The target is a bacterial DUF7716 domain-containing protein, possibly a single domain of it.

Target sequence: MNSANFKHKIYLIEDFIQLVKQKIERSEKYDPTFFYAIYTKEDSLFLGQKILISNTVSVSDDDSEIYPEDVIAHRFSYSCSDENIQDVIDLAIQQKPNATDGELVHALNHYLEKDNFLDLN

Starting nanobody, numbered sequentially along the chain: QVQLQESGGGLVQPGGSLRLSCAASGSISSNAIMGWYRQAPGKQREQVATIINEGRTNYADSVKGRFTISRDNAKNTVYLQMNSLKPEDTAVYYCNANQLTPDDEIEDSWGQGTQVTVSS

Backbone model:
């Protein structure tokens, strides 16, 4: 069973993207311990940005959102889901295997703003 | 630059207790994410517990109710109290500190590890 040892950490976005490219931050089998979200202090994503990787937002019995304690403590805000970054990076690398970190961040911003995938070619 | 030194590991019988310590040198913010990780032979390193600030904690399901992480700001030290130890808790235990420096750079520091062996 793989350990979920990547959460509750602050990364440079490009360093976390390397984990996503290698797929080591996800499980082939259903395993909720690998579920995560990306949190930022800025409205958009950019190369060199500090991001926090933590648990997903949950919903209480009264429909209020519950944010992870490390997110609250560091005053980060929700940016995107694990599926968002995984799908964008997987497609971008399929289109352009030598895509730069800057191109990957651009593709992710495009997806989050436009709700569709960027064509890197 | 933060440096971390673990201590308190050893050999213990099932059901026993150990307390691990992680002494930090250098400047550590109260918002730093401090944690204990463990790695058994032939297995990947896994997160055991994290603590931030004044006791905001997270635990792996396998240790909830048995392990307690705590922090002593005066001694710049993080502890892992391990109770009701089981053979599957046998591993090298590592301390980690993850923070943003005042210059807004990431500092991700690891200790060298301390062995915990739970055996009859």
């Amino acid at each position: 069973m793989n350990s979920a040892n990547f959460k509750h950490k602050i990364y440079l976005i490009e360093d976390f993207i390397q984990l996503v490219k290698q797929k080591i931050e996800r499980s082939e089998k259903y395993d909720p311990t690998f579920f995560y979200a990306i949190y930022t202090k800025e409205d958009s994503l950019f190369l060199g940005q500090k991001i926090l990787i933590s648990n997903t937002v949950s919903v209480s019995d009264d429909d209020s959102e519950i944010y992870p304690e490390d997110v609250i403590a560091h005053r980060f805000s929700y940016s995107c889901s694990d599926e968002n970054i995984q799908d964008v990076i997987d497609l971008a690398i399929q289109q352009k295997p030598n895509a730069t970190d800057g191109e990957l961040v651009h593709a992710l911003n495009h997806y989050l703003e436009k709700d569709n995938f960027l064509d890197l070619n | 630059q933060v440096q971390l030194q673990e201590s308190g590991g050893g050999l213990v019988q099932p059901g026993g207790s150990l307390r691990l310590s992680c002494a930090a040198s250098g400047s550590i913010s109260s918002n730093a994410i401090m944690g204990w990780y463990r790695q058994a032979p032939g297995k990947q390193r896994e997160q055991v517990a994290t603590i931030i600030n004044e006791g905001r904690t997270n635990y792996a399901d396998s240790v909830k109710g048995r392990f307690t992480i705590s922090r002593d700001n005066a001694k710049n030290t993080v502890y892992l109290q391990m109770n009701s130890l089981k053979p599957e808790d046998t591993a090298v235990y590592y301390c980690n500190a993850n923070q943003l420096t005042p210059d807004d750079e990431i500092e991700d520091s690891w200790g060298q590890g301390t062995q915990v062996t739970v055996s009859s």

The structures here are computed rather than measured, so read every effect on binding as a prediction.

## Positions 52, 104 and 106

Might changing the binder's Ile52 to Ser, Asp104 to Ser and Ile106 to Arg weaken binding? Yes, it is predicted to be weaker, and the starting design remains the parent, the best so far.

In the parent, Ile52 in CDR2 rests against target Asp70 and Ala73. In CDR3, Asp104 forms a salt bridge with target Lys50, while Ile106 lies against Ile10, Tyr11, Leu12 and Lys50. The variant has no reliable pose. Lost nonpolar contact and an arginine beside a lysine could both contribute.

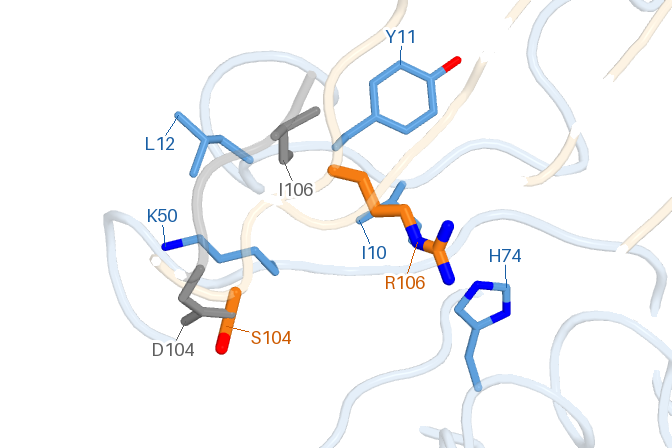
Ile106 to Arg and Asp104 to Ser, laid onto the parent's pose near target Ile10, Leu12 and Lys50, with old side chains gray, new ones orange and target residues blue. Dashes in these pictures mark polar contacts in a single prediction; a bond that most other predictions lack is treated as absent in the text.

## Positions 33 and 106

Should we expect Ile33 to Tyr and Ile106 to Trp to boost binding? No, expect a decline, so neither is kept.

Ile33 in CDR1 sits against target His8 and His74, and Ile106 covers the strand from Ile10 to Leu12. With both replaced, no convincing pose emerges. Either aromatic ring may need more room than its site offers.

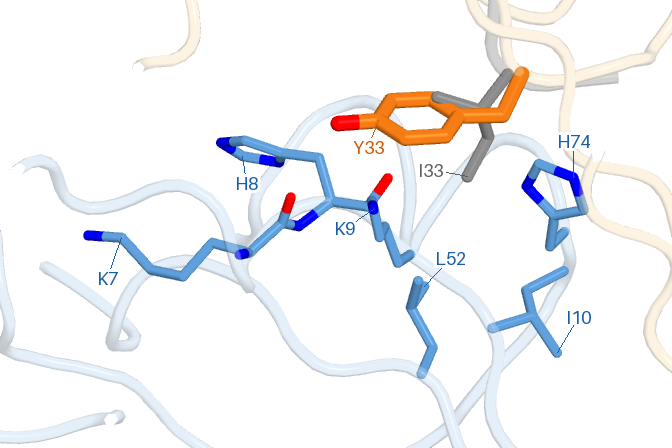
Ile33 to Tyr, laid onto the parent's pose near target His8 and His74.

## Positions 31 and 56

Is binding worse or better with Asn31 to Glu and Arg56 to Ile? Better, by prediction, and this design becomes the parent.

Position 31 in CDR1 keeps its backbone hydrogen bond to target His74, and the glutamate adds a salt bridge with Arg75. In CDR2, Ile56 gives up arginine's salt bridge with target Glu69 but still leans on that residue. The binder's Ile52 also trades target Ala73 for His74. The Glu69 charge pair appears dispensable, though neither change can claim the gain alone.

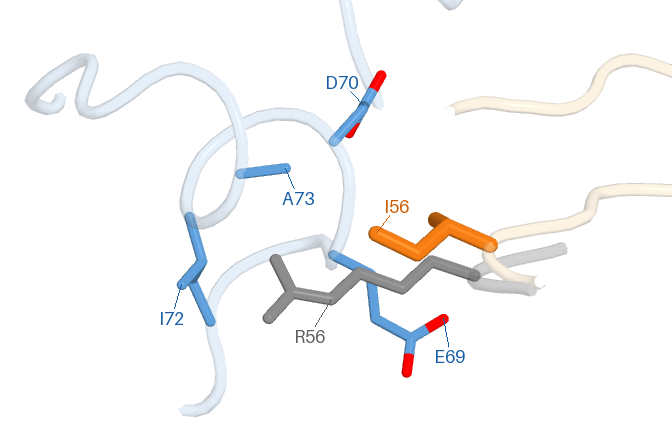
Arg56 to Ile beside target Glu69, Asp70 and Ala73.

## Positions 33 and 98

Would Ile33 to Phe and Asn98 to Ser leave the nanobody binding any differently from its parent? Yes, far more weakly in the model, and both are dropped.

Ile33 now touches target His8, Lys9, Ile10 and His74. Asn98 in CDR3 lies along target Lys9 and Ile10 and hydrogen-bonds to the Ile10 backbone. The variant's placement is uncertain. A ring may crowd position 33, and serine may be too short to reach that backbone.

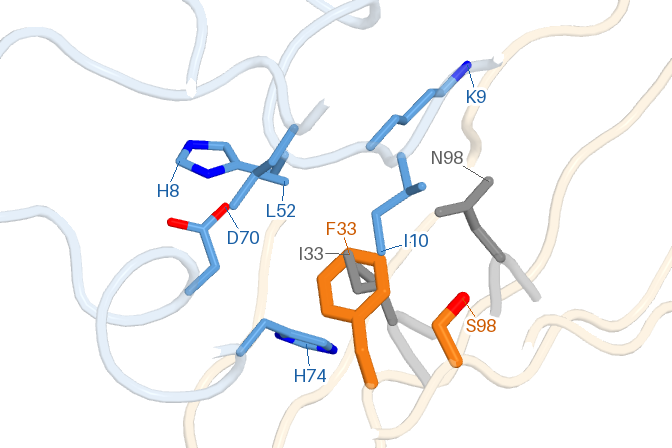
Ile33 to Phe and Asn98 to Ser near target His8, Lys9, Ile10 and His74.

## Position 52

Would Ile52 to Thr make a stronger or a weaker candidate? Much weaker, the prediction suggests, so the parent stands.

Ile52 presses against target Asp70 and His74, and this change alone leaves no dependable pose. Threonine shares isoleucine's branching but is smaller and carries a hydroxyl. The site probably needs nonpolar bulk, even though its target residues are polar.

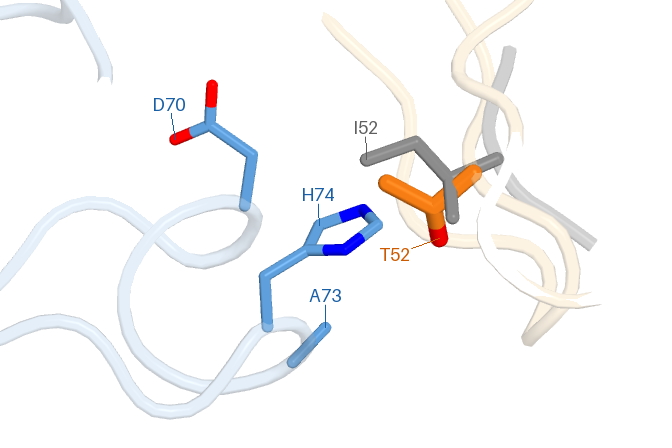
Ile52 to Thr beside target Asp70, Ala73 and His74.

## Position 100

Does Leu100 to Val make this a weaker binder? It is in fact predicted to be stronger, and becomes the new parent.

In CDR3, valine meets target Ile10 and Lys50 just as leucine does, while the binder's Asn98 loses its packing against Ile10. These contacts do not explain the gain, though the shorter side chain may fit more easily.

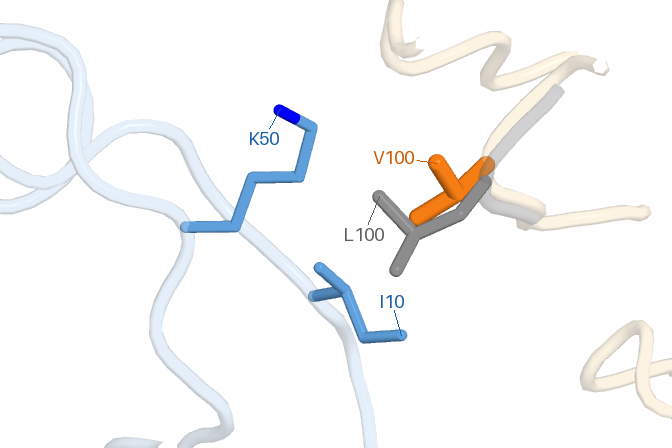
Leu100 to Val beside target Ile10 and Lys50.

## Positions 50 and 96

Is a boost likely from Thr50 to Asp and Asn96 to Arg? No, expect a steep decline, which leaves the parent in place.

The binder's Thr50 in CDR2 only grazes target His8, and Asn96 in CDR3 only grazes Lys9, yet the variant cannot be placed with confidence. Arginine may repel Lys9, or either new charge may be costly to bury. A light contact does not guarantee spare room.

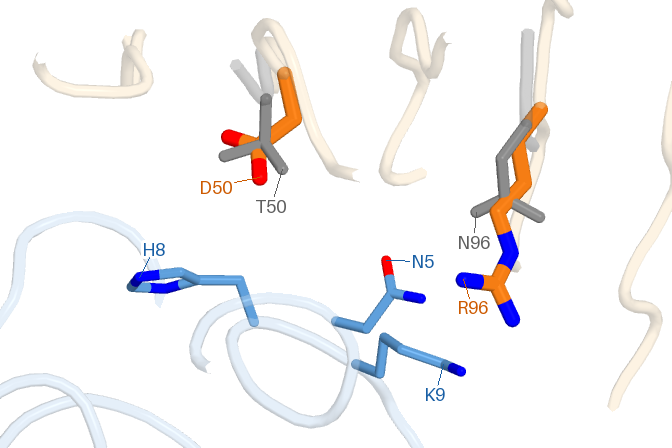
Asn96 to Arg and Thr50 to Asp near target Asn5, His8 and Lys9.

## Positions 52 and 106

With Ile52 to Leu and Ile106 to Leu, is binding better or worse? Modelled binding is better, and both changes carry forward.

Leu52 keeps target Asp70 and His74. Leu106 keeps Ile10, Tyr11 and Leu12 but releases Lys50. Elsewhere, the binder's Ile56 reaches target Asp70, Asn58 gains a hydrogen bond to His8, and Asn98 settles against Ile10 again. Leucine branches farther from the backbone than isoleucine, which at one or both sites may let the surfaces meet more snugly.

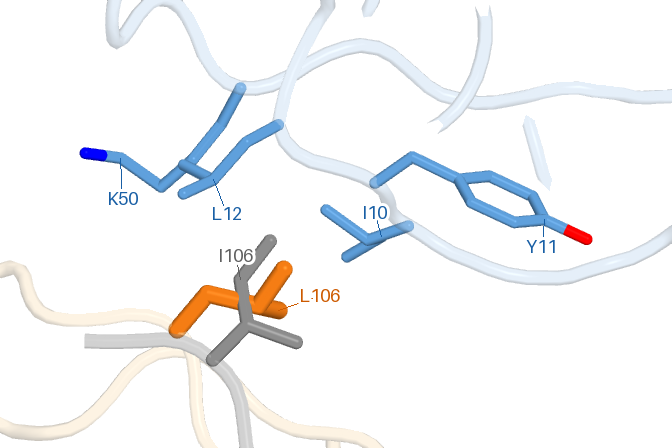
Ile106 to Leu beside target Ile10, Tyr11, Leu12 and Lys50.

## Positions 106 and 108

Would Leu106 to Ile and Asp108 to Glu make any difference? Yes, predicted binding is far weaker, and neither is retained.

The parent's Leu106 covers target Ile10 to Leu12, and Asp108 in CDR3 forms a salt bridge with Lys9. The variant lacks a trustworthy pose. Since earlier parents hold a pose with Ile106, suspicion falls on glutamate, whose extra length may misplace the charge, but that change is not isolated.

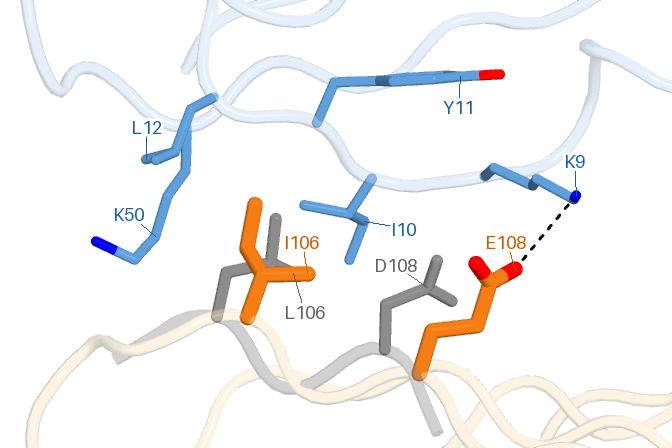
Leu106 to Ile and Asp108 to Glu near target Lys9, Ile10 and Leu12.

## Position 106

Is the Leu106 to Phe variant a stronger or a weaker candidate? Weaker, it seems from the model, so leucine stays.

Phenylalanine preserves the contacts with target Ile10, Tyr11 and Leu12 and reaches Lys50 too. Touching more of the target does not help here, perhaps because a rigid ring fits this patch less well than an aliphatic chain.

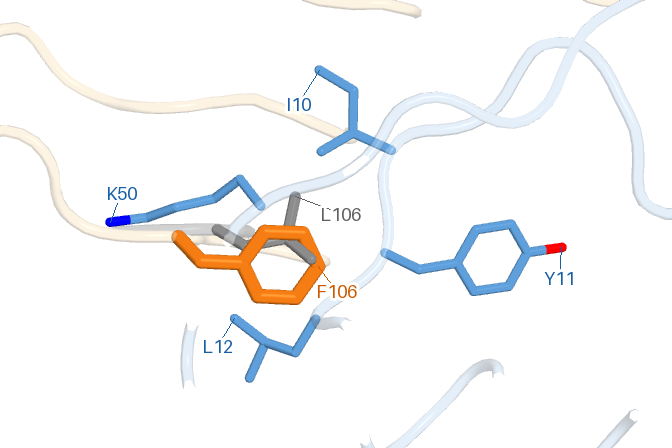
Leu106 to Phe beside target Ile10, Tyr11, Leu12 and Lys50.

## Positions 31, 33 and 55

Could Glu31 to Asp, Ile33 to Thr and Gly55 to Val weaken binding? The prediction is actually for stronger binding, making this the parent.

Asp31 loses the salt bridge with target Arg75 and just brushes His74. Thr33 skims His8 and His74, where isoleucine sits firmly on Lys9, Ile10 and His74. In CDR2, Gly55 grazes target Glu69, whereas Val55 makes no lasting contact, and the binder's Ile56 leaves Asp70. These losses do not account for the improvement, but they suggest that close CDR1 contact is optional.

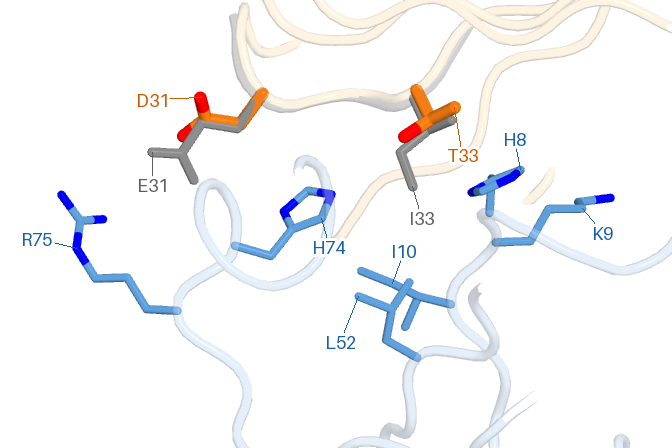
Ile33 to Thr and Glu31 to Asp near target His8, His74 and Arg75.

## Position 56

Should we expect better binding from Ile56 to Ala? No, expect a drop, so isoleucine is retained.

Alanine still touches target Glu69, and the binder's Leu52 picks up Ala73. A lone methyl group probably covers less of the glutamate's carbon chain, so the same contact can be worth less.

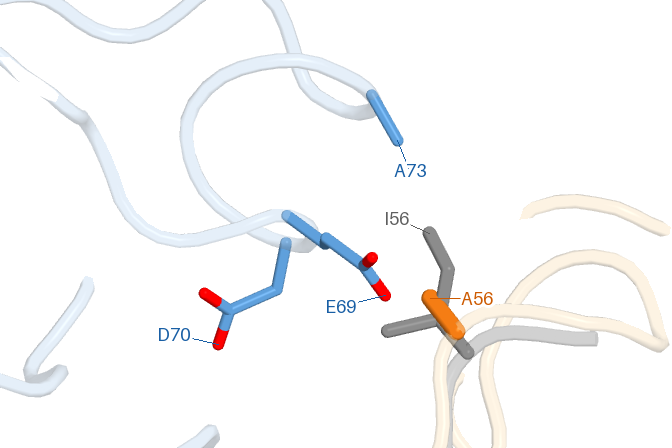
Ile56 to Ala beside target Glu69, Asp70 and Ala73.

## Positions 50 and 52

Do Thr50 to Gln and Leu52 to His make binding worse or better? Far worse, as computed, and the parent is unchanged.

Gln50 turns a faint touch on target His8 into a hydrogen bond to its backbone, and the binder's Asp31 and Thr33 gain hydrogen bonds to His74. However, His52 keeps only Asp70, losing leucine's contact with His74. The binder's Asn58 also loses target His8 entirely, and Asn98 comes away from Lys9. The new hydrogen bonds apparently cannot repay those losses.

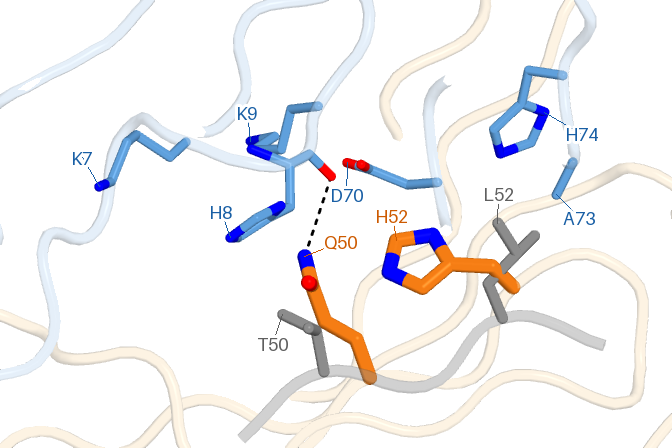
Leu52 to His and Thr50 to Gln near target His8, Asp70 and His74.

## Positions 56 and 98

Would Ile56 to Leu and Asn98 to Tyr alter how well the nanobody binds? Yes, it is expected to bind far more weakly, and both are set aside.

In the parent, Ile56 rests on target Glu69, while Asn98 lies against Lys9 and bonds to the Ile10 backbone. No clear pose survives. Tyrosine is the more drastic change and probably cannot reproduce the small amide's bond, though leucine may share the blame.

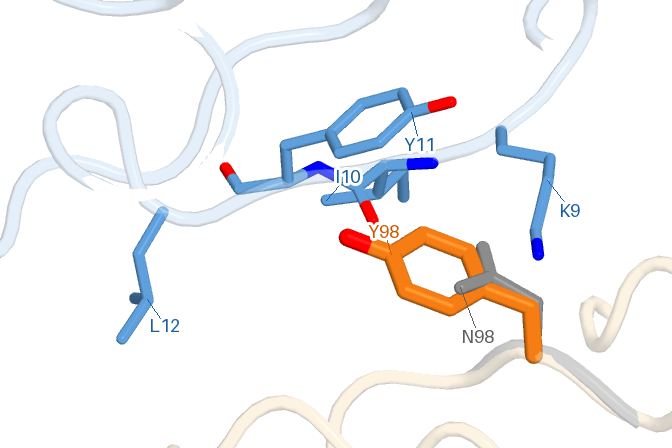
Asn98 to Tyr, laid onto the parent's pose near target Lys9 and Ile10.

## Positions 52 and 108

Would Leu52 to Glu and Asp108 to Ser give a stronger or a weaker candidate? A much weaker one, by prediction, so the parent holds.

Leu52 lies against target Asp70 and His74, and Asp108 pairs with Lys9. The variant finds no secure pose. Glutamate would bring negative charge up to Asp70, while serine cannot form the salt bridge, and either could be damaging.

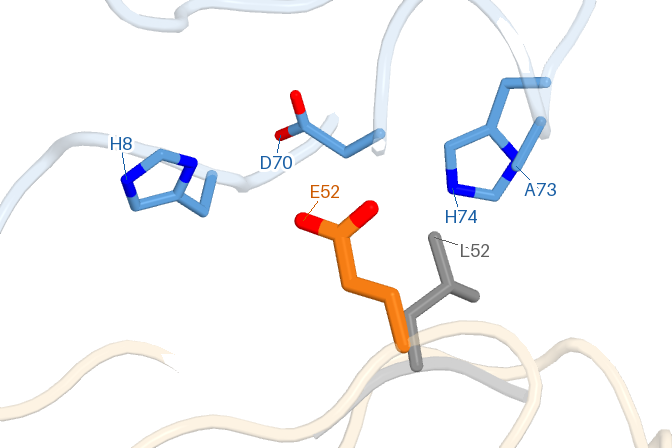
Leu52 to Glu, laid onto the parent's pose near target Asp70 and His74.

## What the target asks of a binder

The best design carries Asp31, Thr33, Leu52, Val55, Ile56, Val100 and Leu106. Its interface is modelled with confidence, and it is predicted to bind far better than the start.

Final sequence: QVQLQESGGGLVQPGGSLRLSCAASGSISSDATMGWYRQAPGKQREQVATILNEVITNYADSVKGRFTISRDNAKNTVYLQMNSLKPEDTAVYYCNANQVTPDDELEDSWGQGTQVTVSS

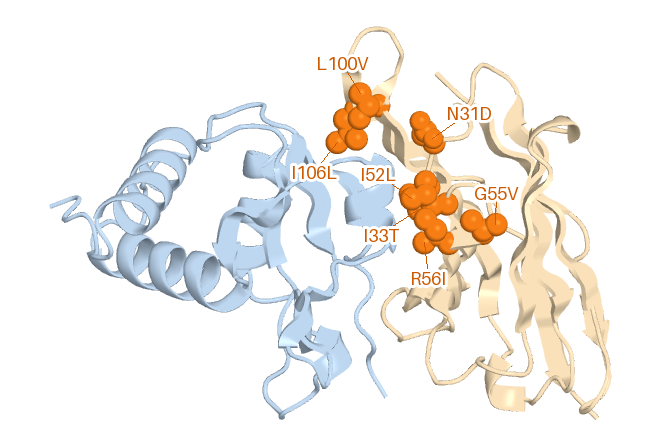
The final complex, with the target pale blue, the binder pale orange and side chains that differ from the start as orange spheres.

The predictions favor medium-sized aliphatic side chains: Leu52 against target Asp70 and His74, Ile56 against Glu69, Val100 against Ile10 and Lys50, and Leu106 along Ile10 to Leu12. They also favor keeping the binder's short polar groups, with Asn58 bonded to target His8, Asn98 to the Ile10 backbone, and Asp104 and Asp108 paired with Lys50 and Lys9, respectively. Framework residues Arg45 and Gln47 hold the target loop at Asn5 and Lys7, though neither is tested.

Single changes argue against threonine at binder position 52, alanine at 56 and phenylalanine at 106. Combined changes suggest, less firmly, avoiding other polar residues at 52, aromatics at 33, new charges at 50 and 96, and replacements for Asn98 or Asp108.